Q: The target is a DUF2591 domain-containing protein from Aliikangiella coralliicola.

Target sequence: MGGLVMSYTQEQLEAMSDYEINRLVADNENVDYDIFHHIDAECTIHDVNDQSEINYCNNPAQIMPIALGSRIGSAWSYFEGISDYWKAKGSTQRKPGPFVRFESISKDDPYRAICIVYLLMQGDE

Starting minibinder: GLSDEEKAAFILEMFEEWEDEFVAALQNPAARQLIKQRLEDMLSPEMAERVLEVMEERVRERLAEQQ

A model of the two together, with the target as the first chain:
């Protein structure tokens, strides 16, 4: 699926703002949002249906359900011989693929780290 | 594949590793419903209910500790 899938390196994602990360997660989840422009601050995104702020990088209610679904999808592969996504939680390597330790990416921003791992997994698929 | 018991154990291991983050999410009713939905996608209805109850018990314990 070349050309149709956004693919970013870990370094590129780590350099992005929360706003850019939030947009990418929303895009991959097929969420429709409006962009609000702020004077002297990063833009924010808001769900088109109720205008509530979408902020995966800072909102466990928004990112943890996504993390559960994405990680468990890969967990079946771990017991069947592949565990690419679960390695972001531990240090085990079962086969080549994205491998990101949450501890090594963000010590102060666990939700953002989870967002980055999610995006790496989307690009690798 | 994996049995329901093996899947449940793996999910609970993930929950334990990210307990603070999951407990925070589970306090939100909409997020709780999404987590329940994900569990039901991965497990039998009976096992999904048992796993969710383990998670919910931990949330209740955390809220009681805050009192």
């Amino acid at each position: 699926m070349g050309g149709l899938v956004m693919s970013y390196t870990q370094e590129q994602l780590e350099a992005m703002s929360d706003y850019e990360i939030n947009r990418l997660v929303a895009d991959n989840e097929n969420v429709d949002y409006d962009i609000f422009h702020h004077i002297d601050a990063e833009c924010t995104i808001h769900d088109v249906n109720d205008q509530s702020e979408i902020n995966y990088c800072n909102n466990p209610a928004q990112i943890m359900p996504i993390a559960l679904g994405s990680r468990i999808g890969s967990a079946w592969s771990y017991f069947e011989g592949i565990s690419d996504y679960w390695k972001a939680k531990g240090s085990t390597q079962r086969k080549p693929g994205p491998f990101v330790r949450f501890e090594s990416i963000s010590k102060d921003d666990p939700y953002r780290a989870i967002c980055i791992v999610y995006l790496l997994m989307q690009g690798d698929e | 594949g994996l049995s329901d018991e093996e899947k449940a154990a793996f999910i609970l291991e993930m929950f334990e590793e990210w307990e603070d983050e999951f407990v925070a999410a589970l306090q939100n009713p909409a997020a709780r419903q999404l987590i329940k939905q994900r569990l039901e996608d991965m497990l039998s209805p009976e096992m999904a209910e048992r796993v969710l109850e383990v998670m919910e018990e931990r949330v209740r314990e955390r809220l009681a500790e805050q009192q």

A: Every structure and effect here is computed, by comparing predicted interfaces, and none is measured.

Q: One candidate changes the binder's lysine 7 to leucine and glutamate 21 to aspartate, both in helix 1. Lys7 rests on target Trp76, and Glu21 on target Met64 and Tyr111. What happens?

A: The pair is predicted to be harmful, and no reliable pose emerges. Aspartate may be too short to cover those partners, though either mutation could be responsible.

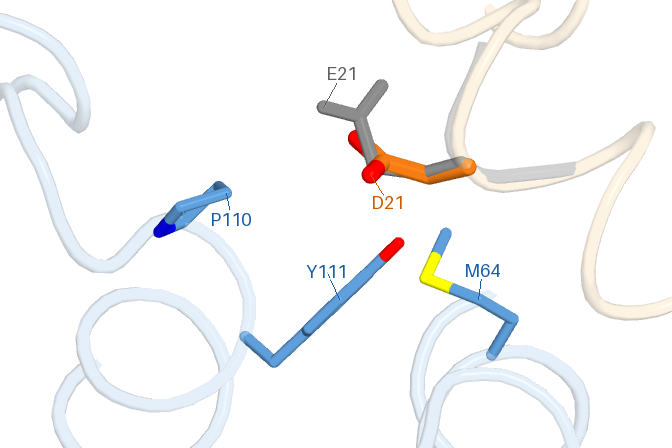
Glutamate 21 to aspartate, overlaid on the starting pose near Met64 and Tyr111, with the old side chain gray, the new orange and target residues blue. These views use one predicted model apiece and draw its polar contacts as dashes; the description keeps to bonds found in a majority of the models.

Q: What about glutamate 13 to aspartate with glutamate 21 to arginine? Glu13 has no lasting target contact, while Glu21 touches target Met64 and Tyr111.

A: Predicted affinity is much lower, and the binder's placement is uncertain. A long, charged arginine may fit poorly in that largely nonpolar patch.

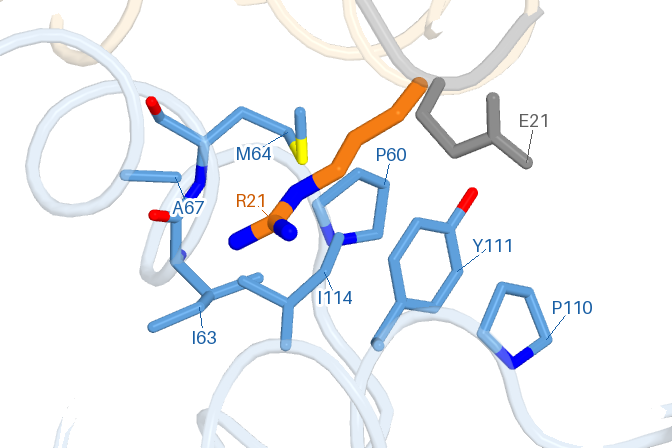
Glutamate 21 to arginine, overlaid on the starting pose near target Met64, Pro110 and Tyr111.

Q: And leucine 2 to phenylalanine with glutamate 13 to methionine? Leu2, in the opening loop, lies against target Trp76 and Phe79; Glu13 lacks a steady partner.

A: These are predicted to diminish binding sharply. With no dependable pose, contacts offer no explanation.

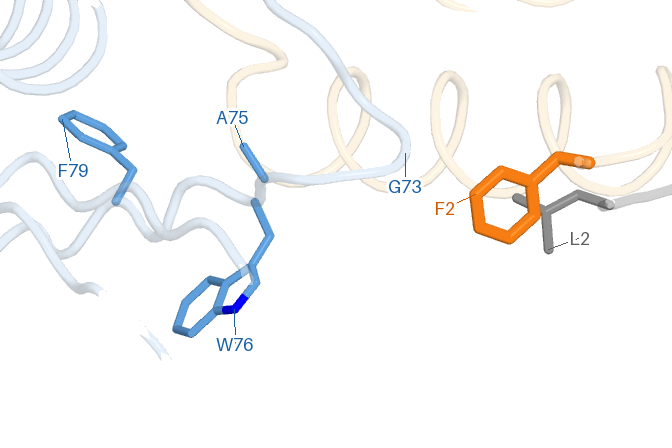
Leucine 2 to phenylalanine, beside target Trp76 and Phe79.

Q: Suppose leucine 2 to phenylalanine, at that same aromatic patch, accompanies glutamate 17 to histidine. Glu17, in helix 1, sits near the like-charged target Glu103.

A: Predicted affinity is lower, without a settled pose. Any relief of charge repulsion seems insufficient to carry the pair.

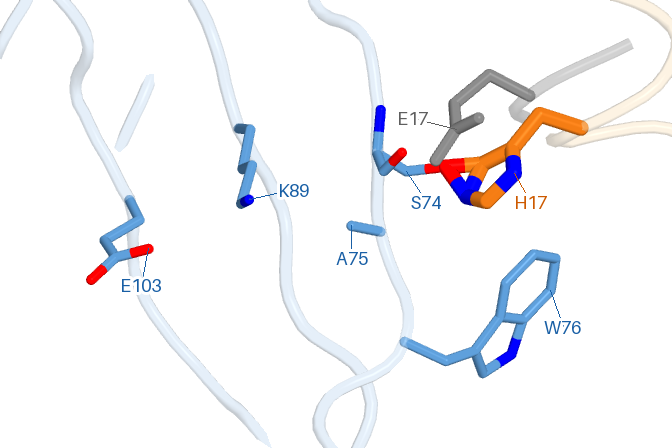
Glutamate 17 to histidine, near target Ser74, Lys89 and Glu103.

Q: How about glutamate 17 to glutamine, alanine 31 to isoleucine and leucine 39 to isoleucine? Glu17 neighbors target Glu103. In helix 2, Ala31 meets target Ala61 and Leu39 grazes target Leu68.

A: The trio is predicted to be very harmful, and cannot be placed with confidence. Isoleucine branches close to the backbone and might crowd the spot alanine fills.

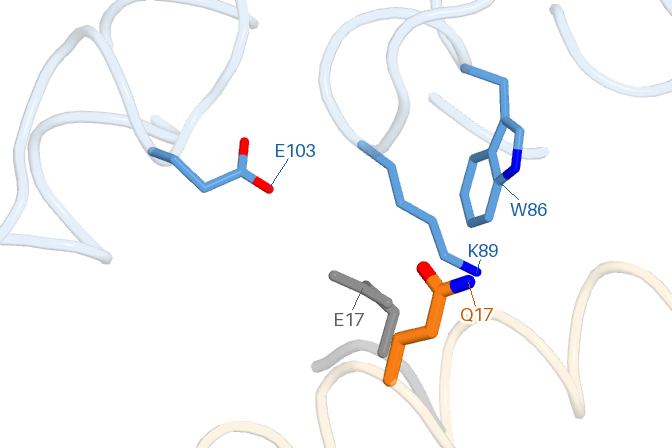
Glutamate 17 to glutamine, overlaid on the starting pose near target Lys89 and Glu103.

Q: Take lysine 7 to phenylalanine and tryptophan 18 to isoleucine. Lys7 touches target Trp76; Trp18, in helix 1, contacts target Phe102 and Ile114.

A: The mutations are predicted to diminish binding, leaving the pose unresolved. Isoleucine probably cannot replace tryptophan's broad surface.

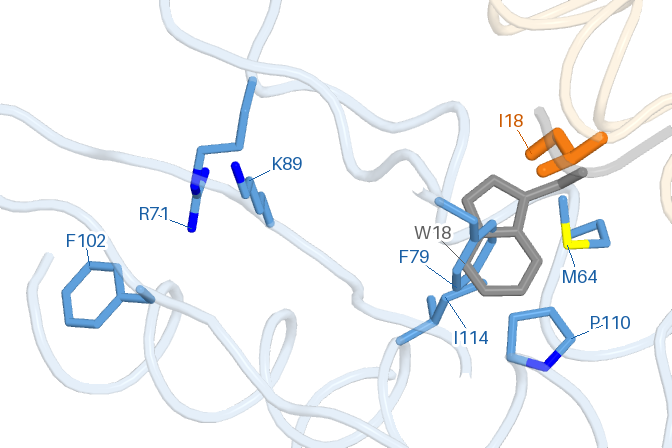
Tryptophan 18 to isoleucine, near target Phe102, Pro110 and Ile114.

Q: What of leucine 2 to phenylalanine with leucine 39 to glutamine? Leu2 meets target Trp76 and Phe79, and Leu39 brushes target Leu68.

A: Predicted affinity falls steeply, with no credible pose. Every candidate with Phe2 has lost, although it never appears alone.

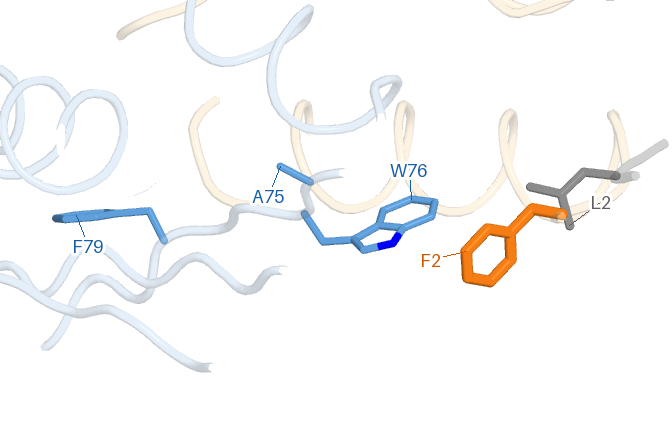
Leucine 2 to phenylalanine, near target Ala75, Trp76 and Phe79.

Q: Consider alanine 24 to serine, alanine 31 to aspartate and methionine 42 to glutamine. The alanines touch target Pro60 and Ala61 respectively; Met42, in helix 2, contacts target Leu68, Ile72 and Trp76.

A: This is predicted to be strongly harmful, and the docking is uncertain. Polar groups may be costly to bury against Pro60 and Ala61. The starting design remains the incumbent.

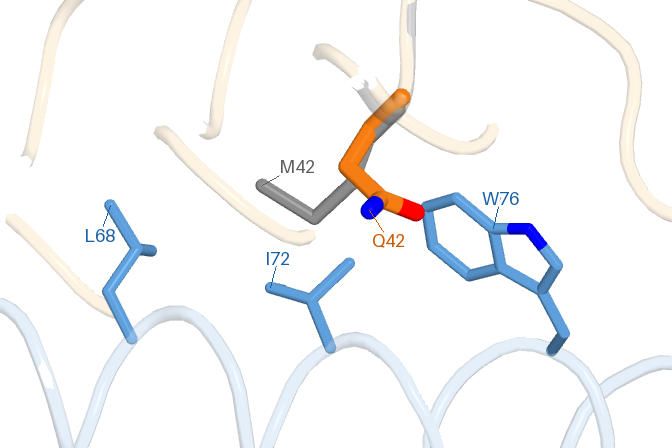
Methionine 42 to glutamine, overlaid on the starting pose near target Leu68, Ile72 and Trp76.

Q: And glutamate 21 to glutamine with methionine 42 to glutamine? Glu21 lies on target Met64 and Tyr111, Met42 on target Leu68, Ile72 and Trp76.

A: Predicted affinity is higher, making this the incumbent. The pose shifts: Gln21 adds target Pro110, while Gln42 keeps only Ile72. The binder's Trp18 reaches target Met64, its Arg38 forms a salt bridge with target Glu29, and its Leu2 and Lys7 leave Trp76. Glutamine keeps glutamate's length without the charge, which may suit the patch around position 21, but neither mutation is isolated.

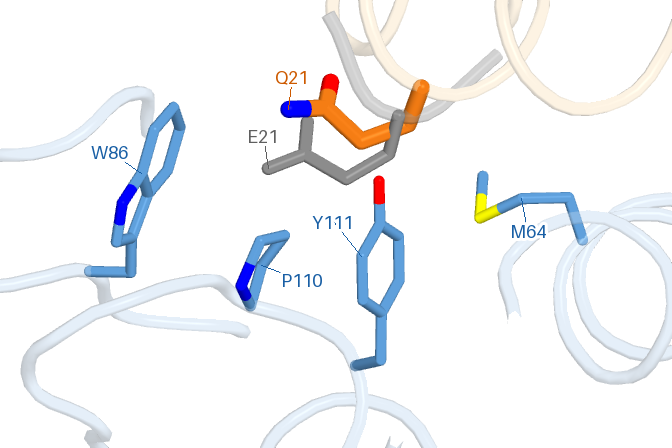
Glutamate 21 to glutamine, among target Met64, Trp86, Pro110 and Tyr111.

Q: What about methionine 14 to leucine and leucine 34 to methionine? Met14, in helix 1, now touches target Ala67 and Leu68; Leu34, in helix 2, touches target Pro65.

A: They are predicted to boost binding greatly, and both are kept. Leu14 contacts target Leu68 and Arg71, and Met34 stays on Pro65. The binder's Glu17 gains a hydrogen bond to the target's Ser74 backbone, Trp18 settles against Ser74, and Gln42 hydrogen-bonds to Arg71. The more compact leucine may let helix 1 nestle against this target loop.

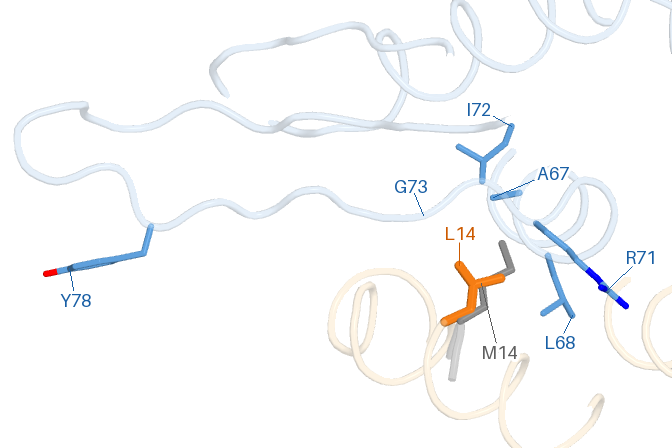
Methionine 14 to leucine, near target Ala67, Leu68 and Arg71.

Q: Suppose glutamate 17 to asparagine joins arginine 38 to leucine. Glu17 bonds to the target's Ser74 backbone; Arg38, in helix 2, pairs with target Glu29 and touches Gly69.

A: Predicted affinity drops sharply, and no pose is trustworthy. Leucine cannot form the salt bridge, and asparagine may fall short of Ser74.

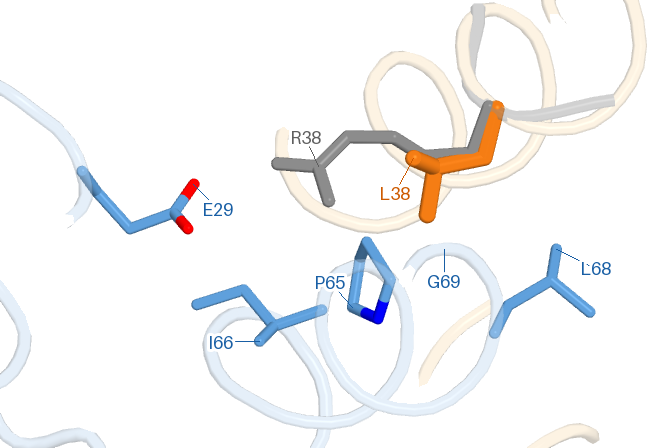
Arginine 38 to leucine, overlaid on the incumbent's pose near target Glu29 and Gly69.

Q: How about alanine 25 to tryptophan, alanine 31 to glycine and isoleucine 35 to tyrosine? On the target, Ala25 meets Pro60 and Met64, Ala31 meets Ala61, and Ile35 meets Pro65 and Leu68.

A: The set is predicted to be very harmful, yielding no convincing complex. Two large rings probably crowd the target helix, and glycine may loosen the binder's own.

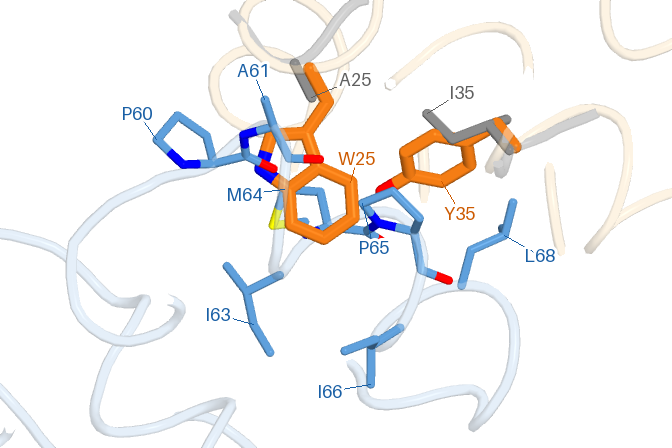
Alanine 25 to tryptophan and isoleucine 35 to tyrosine, overlaid on the incumbent's pose near target Pro60, Met64 and Pro65.

Q: Take leucine 14 to methionine, tryptophan 18 to tyrosine and arginine 38 to histidine. Leu14 touches target Leu68 and Arg71, and Arg38 pairs with target Glu29. Trp18 lies among target Met64, Gly73, Ser74, Trp86, Ala88, Pro110 and Ile114, hydrogen-bonding to the Ile72 backbone.

A: These are predicted to diminish binding severely. Tyr18 keeps only Met64, Pro110 and Ile114, and Met14 trades Arg71 for Ala67. His38 bonds to the target's Pro65 backbone but gives up the salt bridge. Tyrosine apparently cannot match tryptophan's fit or its ring NH bond, though the other losses may also matter.

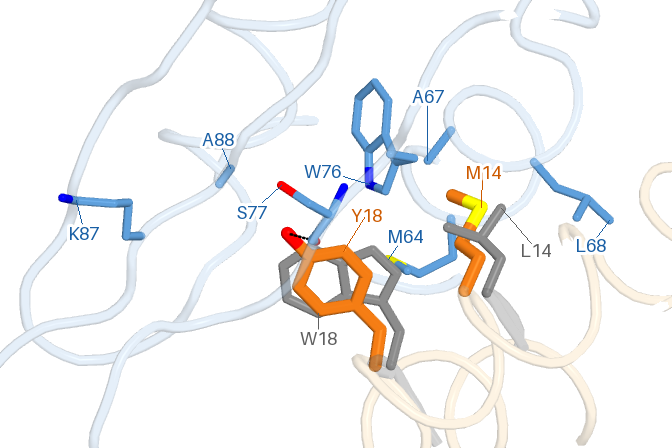
Tryptophan 18 to tyrosine and leucine 14 to methionine, near target Met64, Ala67 and Leu68.

Q: And glutamine 21 to isoleucine, alanine 25 to valine and methionine 55 to valine? On the target, Gln21 contacts Met64, Trp86, Pro110 and Tyr111, Ala25 contacts Pro60 and Met64, and Met55, from helix 3, skims Leu68.

A: Predicted affinity is far lower. Ile21 loses Trp86, Val25 adds Ala61, and Val55 has no steady partner. Despite new contacts elsewhere, the binder's Trp18, Ala24 and Asn28 lose target Ala88, Pro60 and Ala61 respectively. The branched side chains may disturb how helix 1 sits.

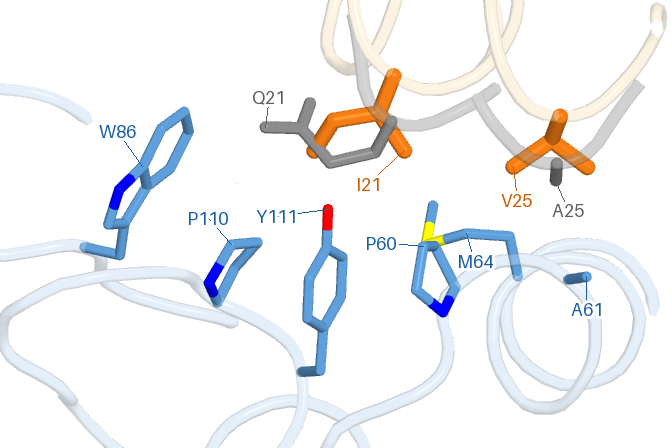
Glutamine 21 to isoleucine and alanine 25 to valine, near target Pro60, Met64 and Trp86.

Q: What of phenylalanine 10 to valine, glutamate 17 to glutamine and glutamine 42 to serine? Phe10 leans on target Arg71, Glu17 bonds to the target's Ser74 backbone, and Gln42 bonds to target Arg71 and the Leu68 backbone.

A: The combination is predicted to be helpful and becomes the incumbent. Gln17 keeps the Ser74 bond, Val10 has no lasting contact, and Ser42 only brushes Arg71. These contacts do not explain the gain. Removing the charge at 17 might help, but that mutation also appeared in an earlier losing candidate.

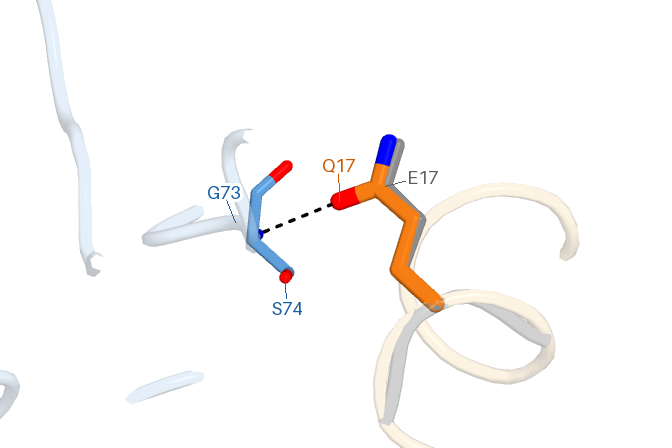
Glutamate 17 to glutamine, beside target Gly73 and Ser74.

Q: Consider phenylalanine 22 to arginine with alanine 31 to phenylalanine. Phe22, in helix 1, covers target Met64 and Leu68; Ala31 touches target Ala61.

A: Predicted affinity is much lower, with the pose in doubt. Arginine likely puts charge on a hydrophobic surface, while phenylalanine may overfill alanine's place.

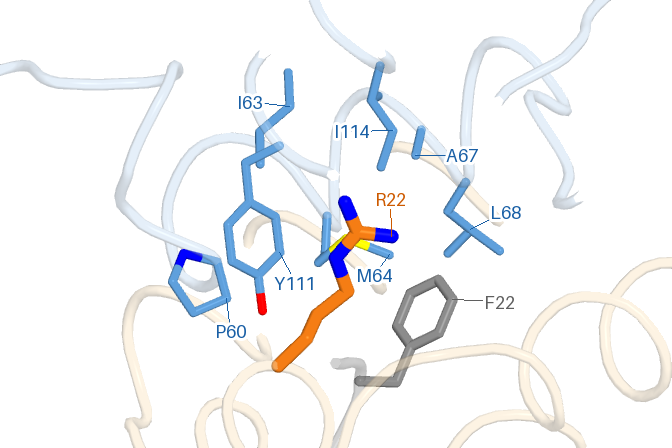
Phenylalanine 22 to arginine, overlaid on the incumbent's pose near target Met64 and Leu68.

Q: Which design is best overall?

A: The incumbent carrying Val10, Leu14, Gln17, Gln21, Met34 and Ser42. Its interface is confidently modelled, and its predicted affinity is far above the start's.

Its sequence: GLSDEEKAAVILELFEQWEDQFVAALQNPAARQMIKQRLEDSLSPEMAERVLEVMEERVRERLAEQQ

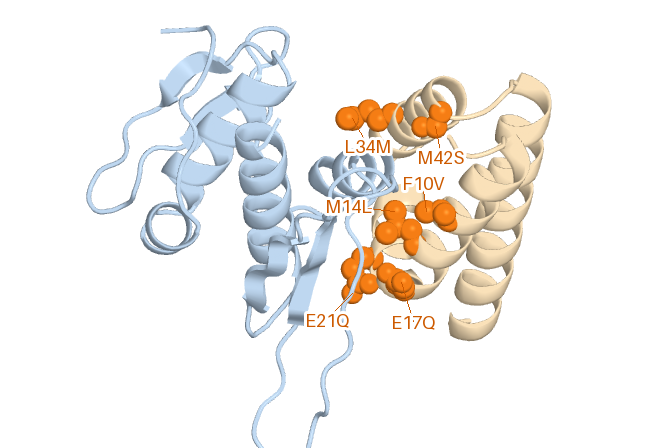
The final complex, target pale blue and binder pale orange, with side chains that differ from the start as orange spheres.

Q: What does this target want from a binder?

A: The predictions favor nonpolar cover along the target helix from Pro60 to Leu68, supplied by the binder's Leu14, Phe22, Met34 and Ile35, with small alanines at 24, 25 and 31. They favor tryptophan at 18, filling its pocket and bonding to the target's Ile72 backbone. Glutamine suits 21, against target Trp86, Pro110 and Tyr111, and 17, reaching target Ser74; arginine at 38 pairs with target Glu29.

Since mutations always came in groups, individual preferences are inferences. With that caution, avoid shrinking Trp18, enlarging the alanines, placing charge at 21 or 22, and losing the Arg38 salt bridge.